Binder replacements at the surface of a deazaflavin-dependent oxidoreductase

A methionine projecting from a strand, with a proline nearby, marked the site on the target, a deazaflavin-dependent oxidoreductase of the nitroreductase family from Gammaproteobacteria. The binder was a 68-residue minibinder. All structures and binding outcomes reported here were computed rather than measured.

Target sequence: MADWQWVTRIHKAVFKATDGRLGGSLMGIPMVMMHTIGAKSGETRSIPVACYPHPEGLLVLASNNGGPKMPAWYYNMRAHPEFDIQFKREKRRVRAEQISEQERLQYWDAMSEINPRIVHYWHNAQAEHNRQIPVILLRTLEVLS

Starting binder: NPPAEGESEEEYAWRLEEMKKAAELAEEVREIRAEKKLTDDSPEGRALADLLFYAEVTYIYLENWGNQ

Predicted complex (target, then binder):
């Protein structure tokens, strides 16, 4: 399935550390915890989303799993585009920006290989709800720890 | 955790099974880390910490299906 370099390294180390008890089927969808700032409240609104590699940060989809509405965090990031995220043990300050359709197409095949479900989300959002899912670059401004 | 709006029975079953796997994985990682006393000072300890993050965050993601 997906063969991210970090997943492969973790898989081998986990298999070794657990004396082979774990690691045989740990391949999954990478996740990031976003600590967005509520558009109205100004309070931290933390939510995990699936994420995908990009040279300048991480890509995330405002998919709401293909549903009719944008996820709430999409509006939060629009109102407050700089916020903190956690990816594995790494905390980062990021600036969120929607990428162009041309750039989405550049990354789409790789993203679909990591998480095939996004193809269904894209189709359902468009076909059922006339909605194109925004693809968001979480551009790294600073690695905090 | 109820089915999300528009979620098929097959999708819901898959999601519940993945949540169970994620919870079990997180628990197993916690037990192994305690058993072996592995900390972030070693490559193995760092790998298990990353795996624990992944398992715990995946569980929350699946639990909040339809709200993301």
């Amino acid at each position: 399935m997906a063969d991210w370099q970090w997943v492969t390294r973790i898989h081998k180390a986990v298999f070794k550390a657990t004396d082979g008890r774990l690691g045989g089927s740990l391949m999954g969808i990478p996740m990031v915890m976003m600590h967005t700032i509520g558009a109205k409240s100004g309070e931290t609104r933390s939510i995990p989303v699936a994420c995908y590699p990009h040279p300048e940060g991480l890509l995330v989809l405002a998919s709401n799993n293909g549903g009719p509405k944008m996820p709430a965090w999409y509006y939060n990031m629009r109102a407050h585009p700089e916020f903190d995220i956690q990816f594995k043990r790494e905390k980062r300050r990021v600036r969120a920006e929607q990428i162009s359709e041309q750039e989405r197409l550049q990354y789409w095949d790789a993203m679909s290989e990591i998480n095939p479900r996004i193809v269904h989300y894209w189709h359902n959002a468009q076909a059922e709800h006339n909605r194109q899912i925004p693809v968001i670059l979480l551009r790294t401004l600073e690695v905090l720890s | 955790n109820p089915p999300a709006e528009g979620e098929s029975e097959e999708e819901y079953a898959w999601r519940l099974e993945e949540m169970k796997k994620a919870a079990e994985l997180a628990e197993e990682v916690r037990e192994i880390r305690a058993e072996k006393k592995l900390t972030d000072d070693s490559p193995e300890g760092r790998a298990l910490a990353d795996l624990l993050f992944y398992a715990e965050v995946t569980y929350i993601y699946l639990e909040n299906w339809g709200n993301q």

The starting binder laid its second helix across target Met31 and Pro48, while its first helix lay near target Arg21 and Leu22. Each candidate carried replacements in the binder and was compared with the template, the best design up to that point.

The first candidate combined p.Ile32Gln, p.Glu35Tyr and p.Tyr61Leu, and predicted affinity decreased. In the template, Ile32 had rested against target Thr18, Arg21 and Leu22, Glu35 had paired with target Arg21, and Tyr61 had covered target Met31, Pro48 and Val49. The candidate could not be placed reliably, and the effects were inseparable.

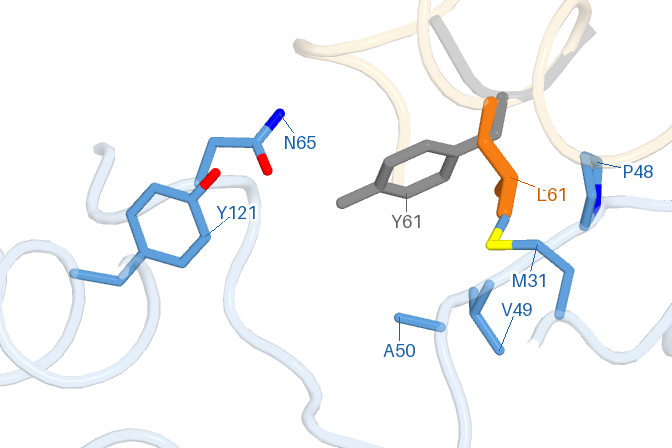
Replacement p.Tyr61Leu, overlaid on the template pose near target Met31, Pro48 and Val49, with the old side chain gray, the new one orange and target residues blue. Here and below, any dashes link polar atoms that lie close in one sampled model; the text goes by what most predictions agree on, which may be fewer bonds.

Replacement p.Thr58Asn was predicted to weaken binding. Binder Thr58 had only grazed target Met31, yet with asparagine the binding position became uncertain. A more polar amide may suit this greasy neighbor poorly, though so slight a contact explained little.

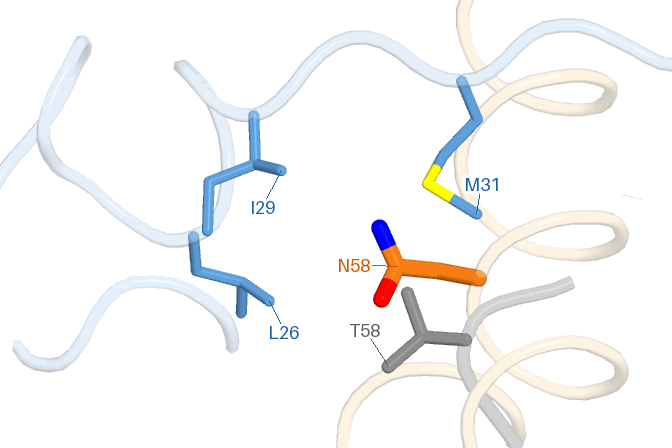
Replacement p.Thr58Asn near target Leu26, Ile29 and Met31.

Together, p.Tyr54Phe, p.Trp65Asp and p.Gln68Thr gave a predicted loss. Binder Tyr54 had hydrogen-bonded to the backbone of target Ile29, Trp65 had lain against target Asn65 and Tyr121, and Gln68 had touched target Ile47. Removing the hydroxyl, the indole or the longer side chain could each have contributed, and no dependable arrangement emerged.

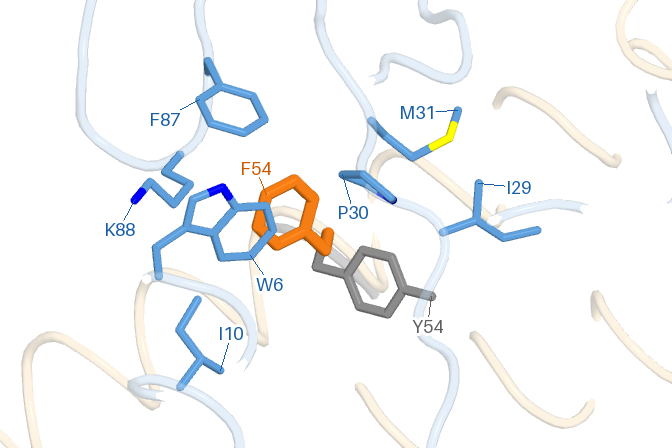
Replacement p.Tyr54Phe near target Ile29, Pro30 and Met31.

With p.Phe53Ile, predicted affinity was essentially unchanged. The binder's ring had lain along target Gln86, Phe87 and Lys88, whereas isoleucine met Lys88 and Arg89. A new backbone hydrogen bond from binder Arg46 to target Arg89 may have offset contacts lost here and at binder Gln68. The template was retained.

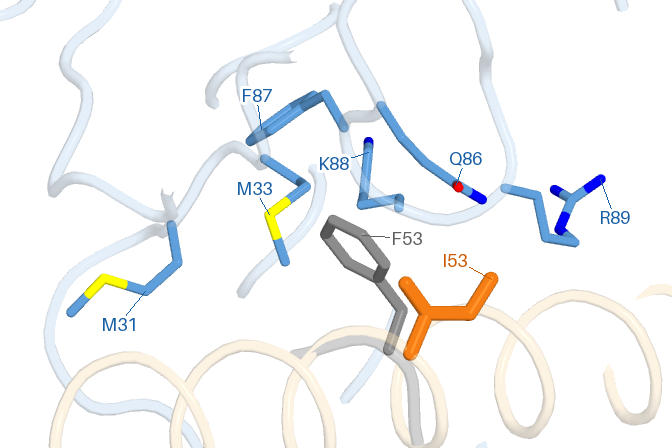
Replacement p.Phe53Ile near target Gln86, Phe87, Lys88 and Arg89.

Replacement p.Tyr61Ile was predicted to destabilize the complex. No reliable placement was found, suggesting that a short, branched side chain could not stand in for the broad ring over target Met31, Pro48 and Val49.

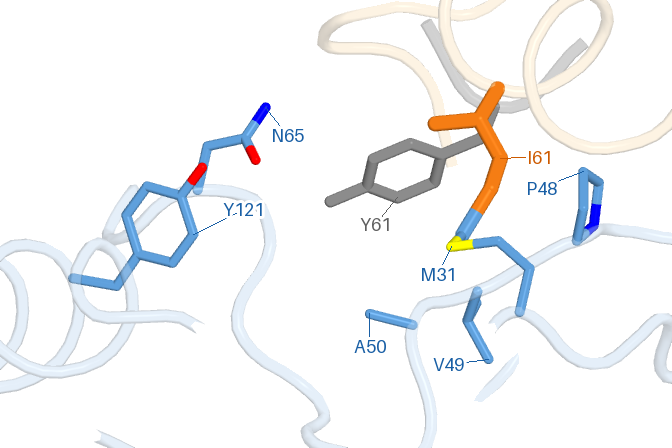
Replacement p.Tyr61Ile near target Met31, Pro48 and Val49.

The candidate carrying p.Glu35Arg was predicted to strengthen binding. The salt bridge from binder position 35 to target Arg21 disappeared, and the new arginine found no lasting partner. The binder shifted, its first helix giving up contacts with target Thr18 and Leu22, while binder Glu18 gained a hydrogen bond to the backbone of target Leu26. Charge reversal may have released the helix into a better position. This candidate became the template.

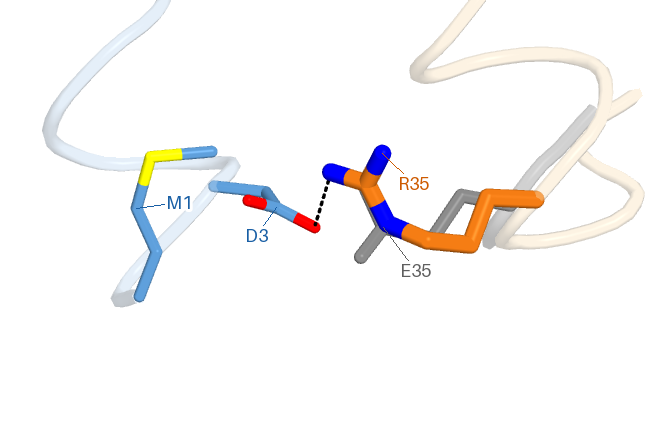
Replacement p.Glu35Arg near target Met1 and Asp3, with the old binder overlaid on the new pose.

Introducing p.Phe53Asp caused a large predicted loss. A small carboxylate took the place of the ring beside target Gln86, Phe87 and Lys88, and the binder no longer had a well-defined position. Loss of nonpolar surface and the cost of burying a charge were plausible causes.

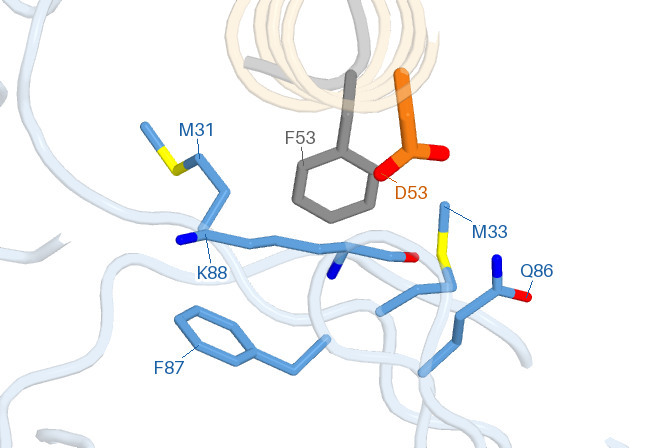
Replacement p.Phe53Asp near target Gln86, Phe87 and Lys88.

Predicted affinity fell sharply with p.Trp65Gln. Binder Trp65, in the terminal loop, had rested on target Asn65 and formed a backbone hydrogen bond with it. Glutamine kept that backbone chemistry but yielded no trustworthy arrangement, which pointed to a role for the large indole.

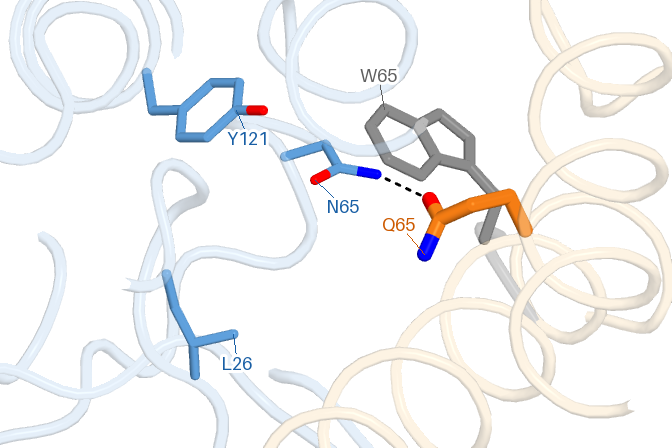
Replacement p.Trp65Gln near target Leu26, Asn65 and Tyr121.

The combination of p.Glu28Ile, p.Asp40Glu and p.Ile60Gln was predicted to boost binding. Binder position 28, previously without a steady partner, now brushed target Arg9 and Ala13. The longer Glu40 settled against target Arg89, which aspartate had scarcely reached, while Gln60 met target Pro48 more lightly than isoleucine had and skimmed Met33. Binder Trp14 also gained contacts with target Gly24 and Ser25. No replacement could be credited alone, and all three entered the template.

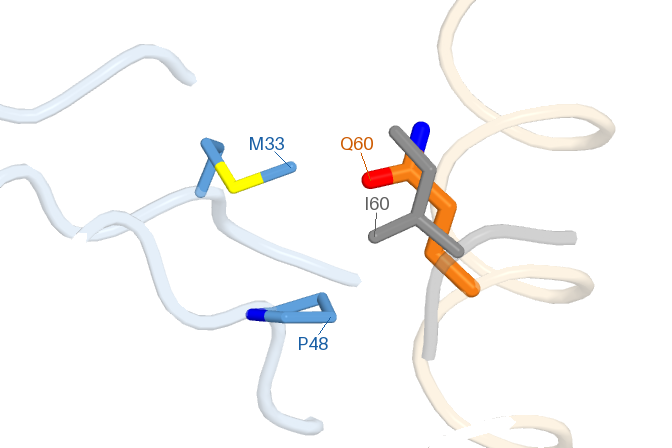
Replacement p.Ile60Gln near target Met33 and Pro48.

Replacement p.Ala47Glu was predicted to diminish binding. Neither residue made sustained contact with the target, so local contacts did not explain the result. Elsewhere, binder Trp14 lost its hold on target Gly24 and Ser25.

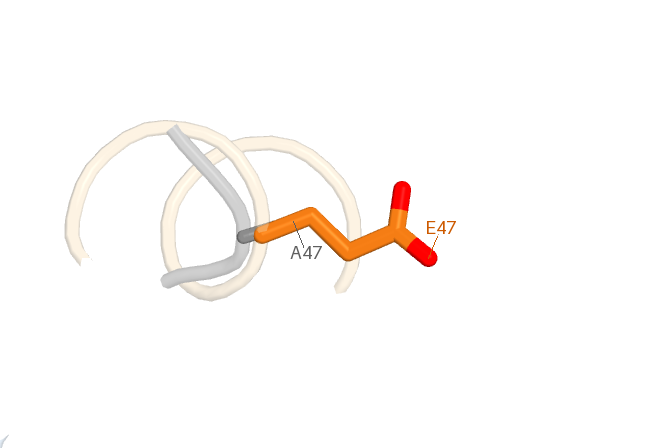
Replacement p.Ala47Glu, with no target residue close enough to be drawn.

Replacement p.Tyr61Trp left predicted binding about the same. The indole kept contact with target Met31, Pro48 and Val49 and added Met27 and Ala50, but gave up tyrosine's contact with Leu26 and hydrogen bond to Asn65. As the binder shifted, its Trp14 moved from target Gly24 and Ser25 to Met27. Either large aromatic appeared able to cover this patch, unlike isoleucine, and the template kept tyrosine.

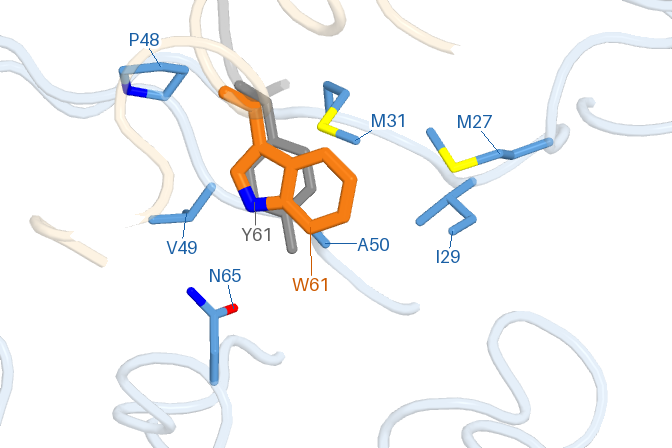
Replacement p.Tyr61Trp near target Met27, Met31, Pro48, Val49 and Ala50.

The candidate with p.Phe53Leu was predicted to weaken binding greatly. Leucine touched target Lys88 but not Gln86 or Phe87, the binder moved, and its Trp14 left target Gly24 and Ser25. Since isoleucine had been tolerated in an earlier template, a ring was not strictly required; side-chain shape and the surrounding arrangement probably both mattered.

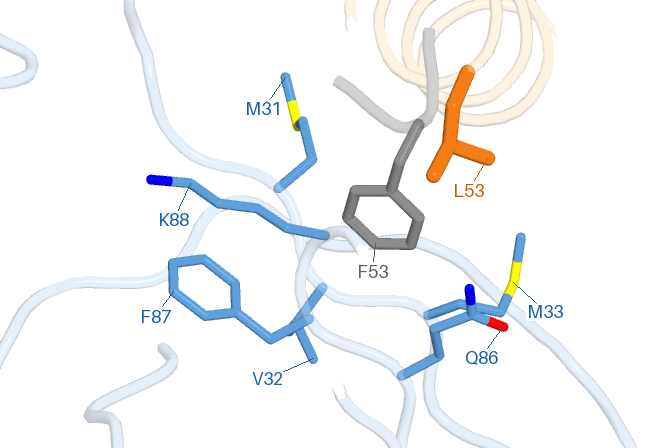
Replacement p.Phe53Leu near target Gln86, Phe87 and Lys88.

For p.Val29Arg, predicted affinity decreased steeply. Valine, in the binder's first helix, had lightly touched target Ile10, and the candidate could not be positioned with confidence. A long, charged side chain may have been hard to fit beside this nonpolar residue.

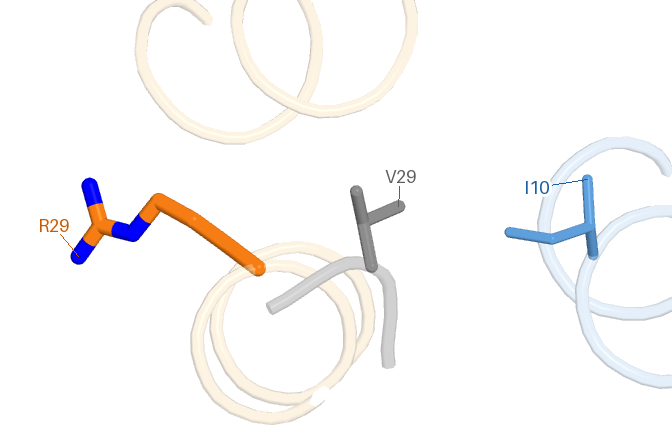
Replacement p.Val29Arg near target Ile10, overlaid on the template pose.

Combining p.Glu31Leu, p.Leu62Val and p.Gln68Lys was predicted to destabilize the complex severely. Binder position 31 lost its salt bridge with target Arg9, and the shorter Val62 no longer reached target Leu26. Lys68 only skimmed target Asn64, without the former backbone hydrogen bond to target Ala72. Each replacement cost an interaction, so their shares remained unknown.

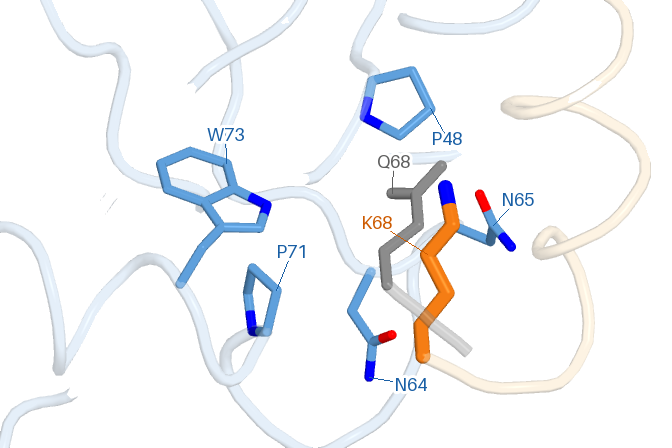
Replacement p.Gln68Lys near target Asn64, Asn65, Pro71 and Trp73.

Replacement p.Leu25Phe produced a predicted loss. Binder Leu25 had sat on target Ala13, whereas the ring reached target Ile10, Val14 and Met27. Despite this wider nonpolar contact, binder Trp14 separated from target Gly24 and Ser25, and binder Glu44 approached the like-charged target Asp3. The added bulk may have disturbed the seating of the helix.

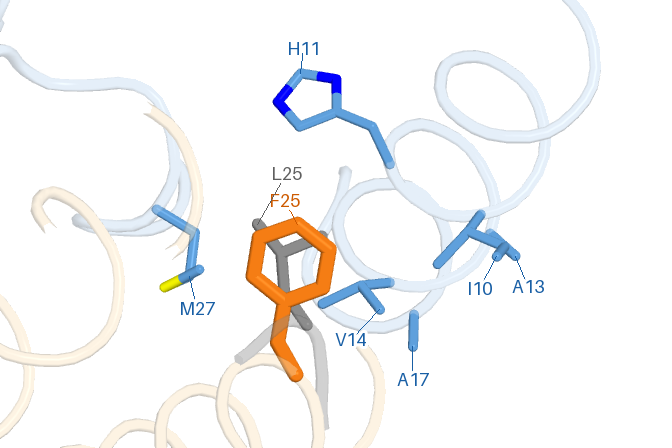
Replacement p.Leu25Phe near target Ile10, Ala13, Val14 and Met27.

The set p.Glu18Gln, p.Glu31Gln and p.Leu51Tyr was predicted to diminish binding substantially. Binder Glu18 had hydrogen-bonded to target Ser25 and the backbone of Leu26 and Met27; glutamine kept only the Met27 bond. Gln31 lost the salt bridge to target Arg9. Tyr51 stayed against target Ile10 but exchanged Val14 for a hydrogen bond to His11, and the binder shifted. Lost charge and added bulk were both possible causes.

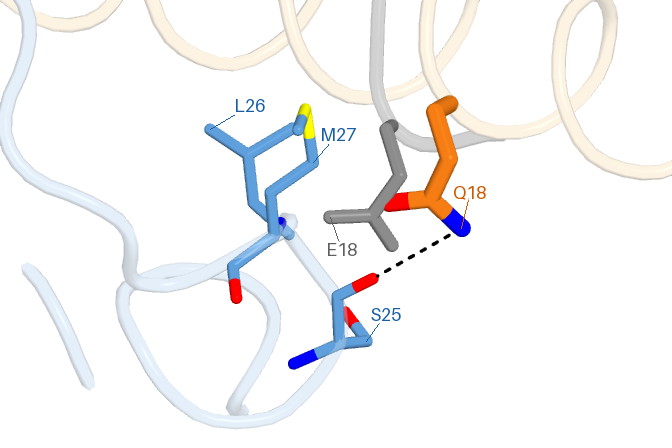
Replacement p.Glu18Gln near target Ser25, Leu26 and Met27.

Replacement p.Val57Ala was predicted to stabilize the complex. Valine had touched target Met31, Met33 and Pro48, and alanine kept only Met31. However, binder Phe53 now reached target Val32 and Met33, and binder Gly66 gained a backbone hydrogen bond to target Asn64, although binder Trp14 lost some contact with target Gly24 and Ser25. The smaller residue may have let the helix settle closer to the strand. It was carried forward.

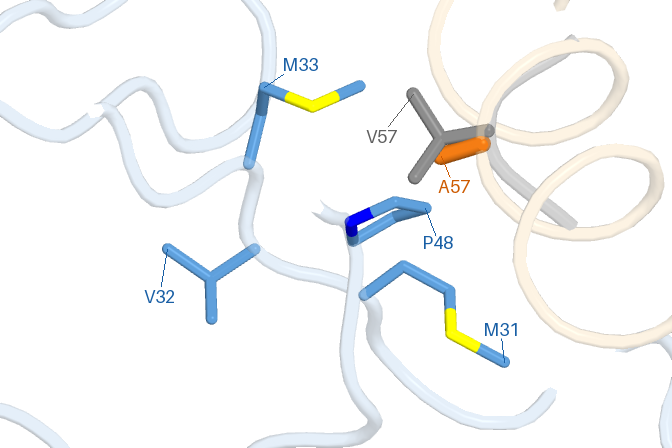
Replacement p.Val57Ala near target Met31, Val32, Met33 and Pro48.

This candidate was the best overall, with a large predicted gain over the starting binder and a confidently modelled interface. It carried p.Glu28Ile, p.Glu35Arg, p.Asp40Glu, p.Val57Ala and p.Ile60Gln.

Final binder: NPPAEGESEEEYAWRLEEMKKAAELAEIVREIRARKKLTEDSPEGRALADLLFYAEATYQYLENWGNQ

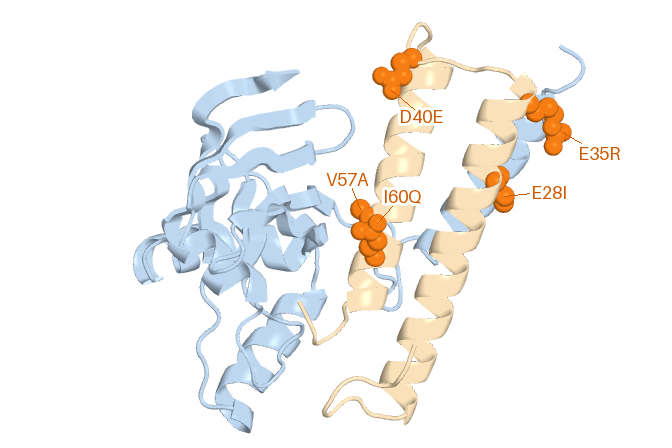
The final complex, with the target pale blue, the binder pale orange and side chains that differ from the start shown as orange spheres.

Overall, the predictions favored large aromatics around a small central residue. On the binder, these were Phe53 against target Met31 to Met33 and Gln86 to Lys88, tyrosine or tryptophan at position 61 over target Met31, Pro48 and Val49, and Trp65 beside target Asn65 and Tyr121, with Ala57 facing target Met31. Arginine was preferred to glutamate at binder position 35, apparently through its effect on placement.

Polar contacts supported this core, although their roles were not tested singly: binder Tyr54 with the backbone of target Gly28 and Ile29, binder Glu18 with target Ser25 and Leu26, and binder Glu31 and Asp50 with target Arg9 and Arg89, respectively. Several disfavored candidates lost the hydrogen bond from binder Trp14 to target Gly24, though so did the neutral p.Tyr61Trp. On the binder, the predictions argued against aspartate or leucine at position 53, isoleucine at 61, glutamine at 65, asparagine at 58, glutamate at 47, and bulkier residues at 25 and 29 facing the target's first helix.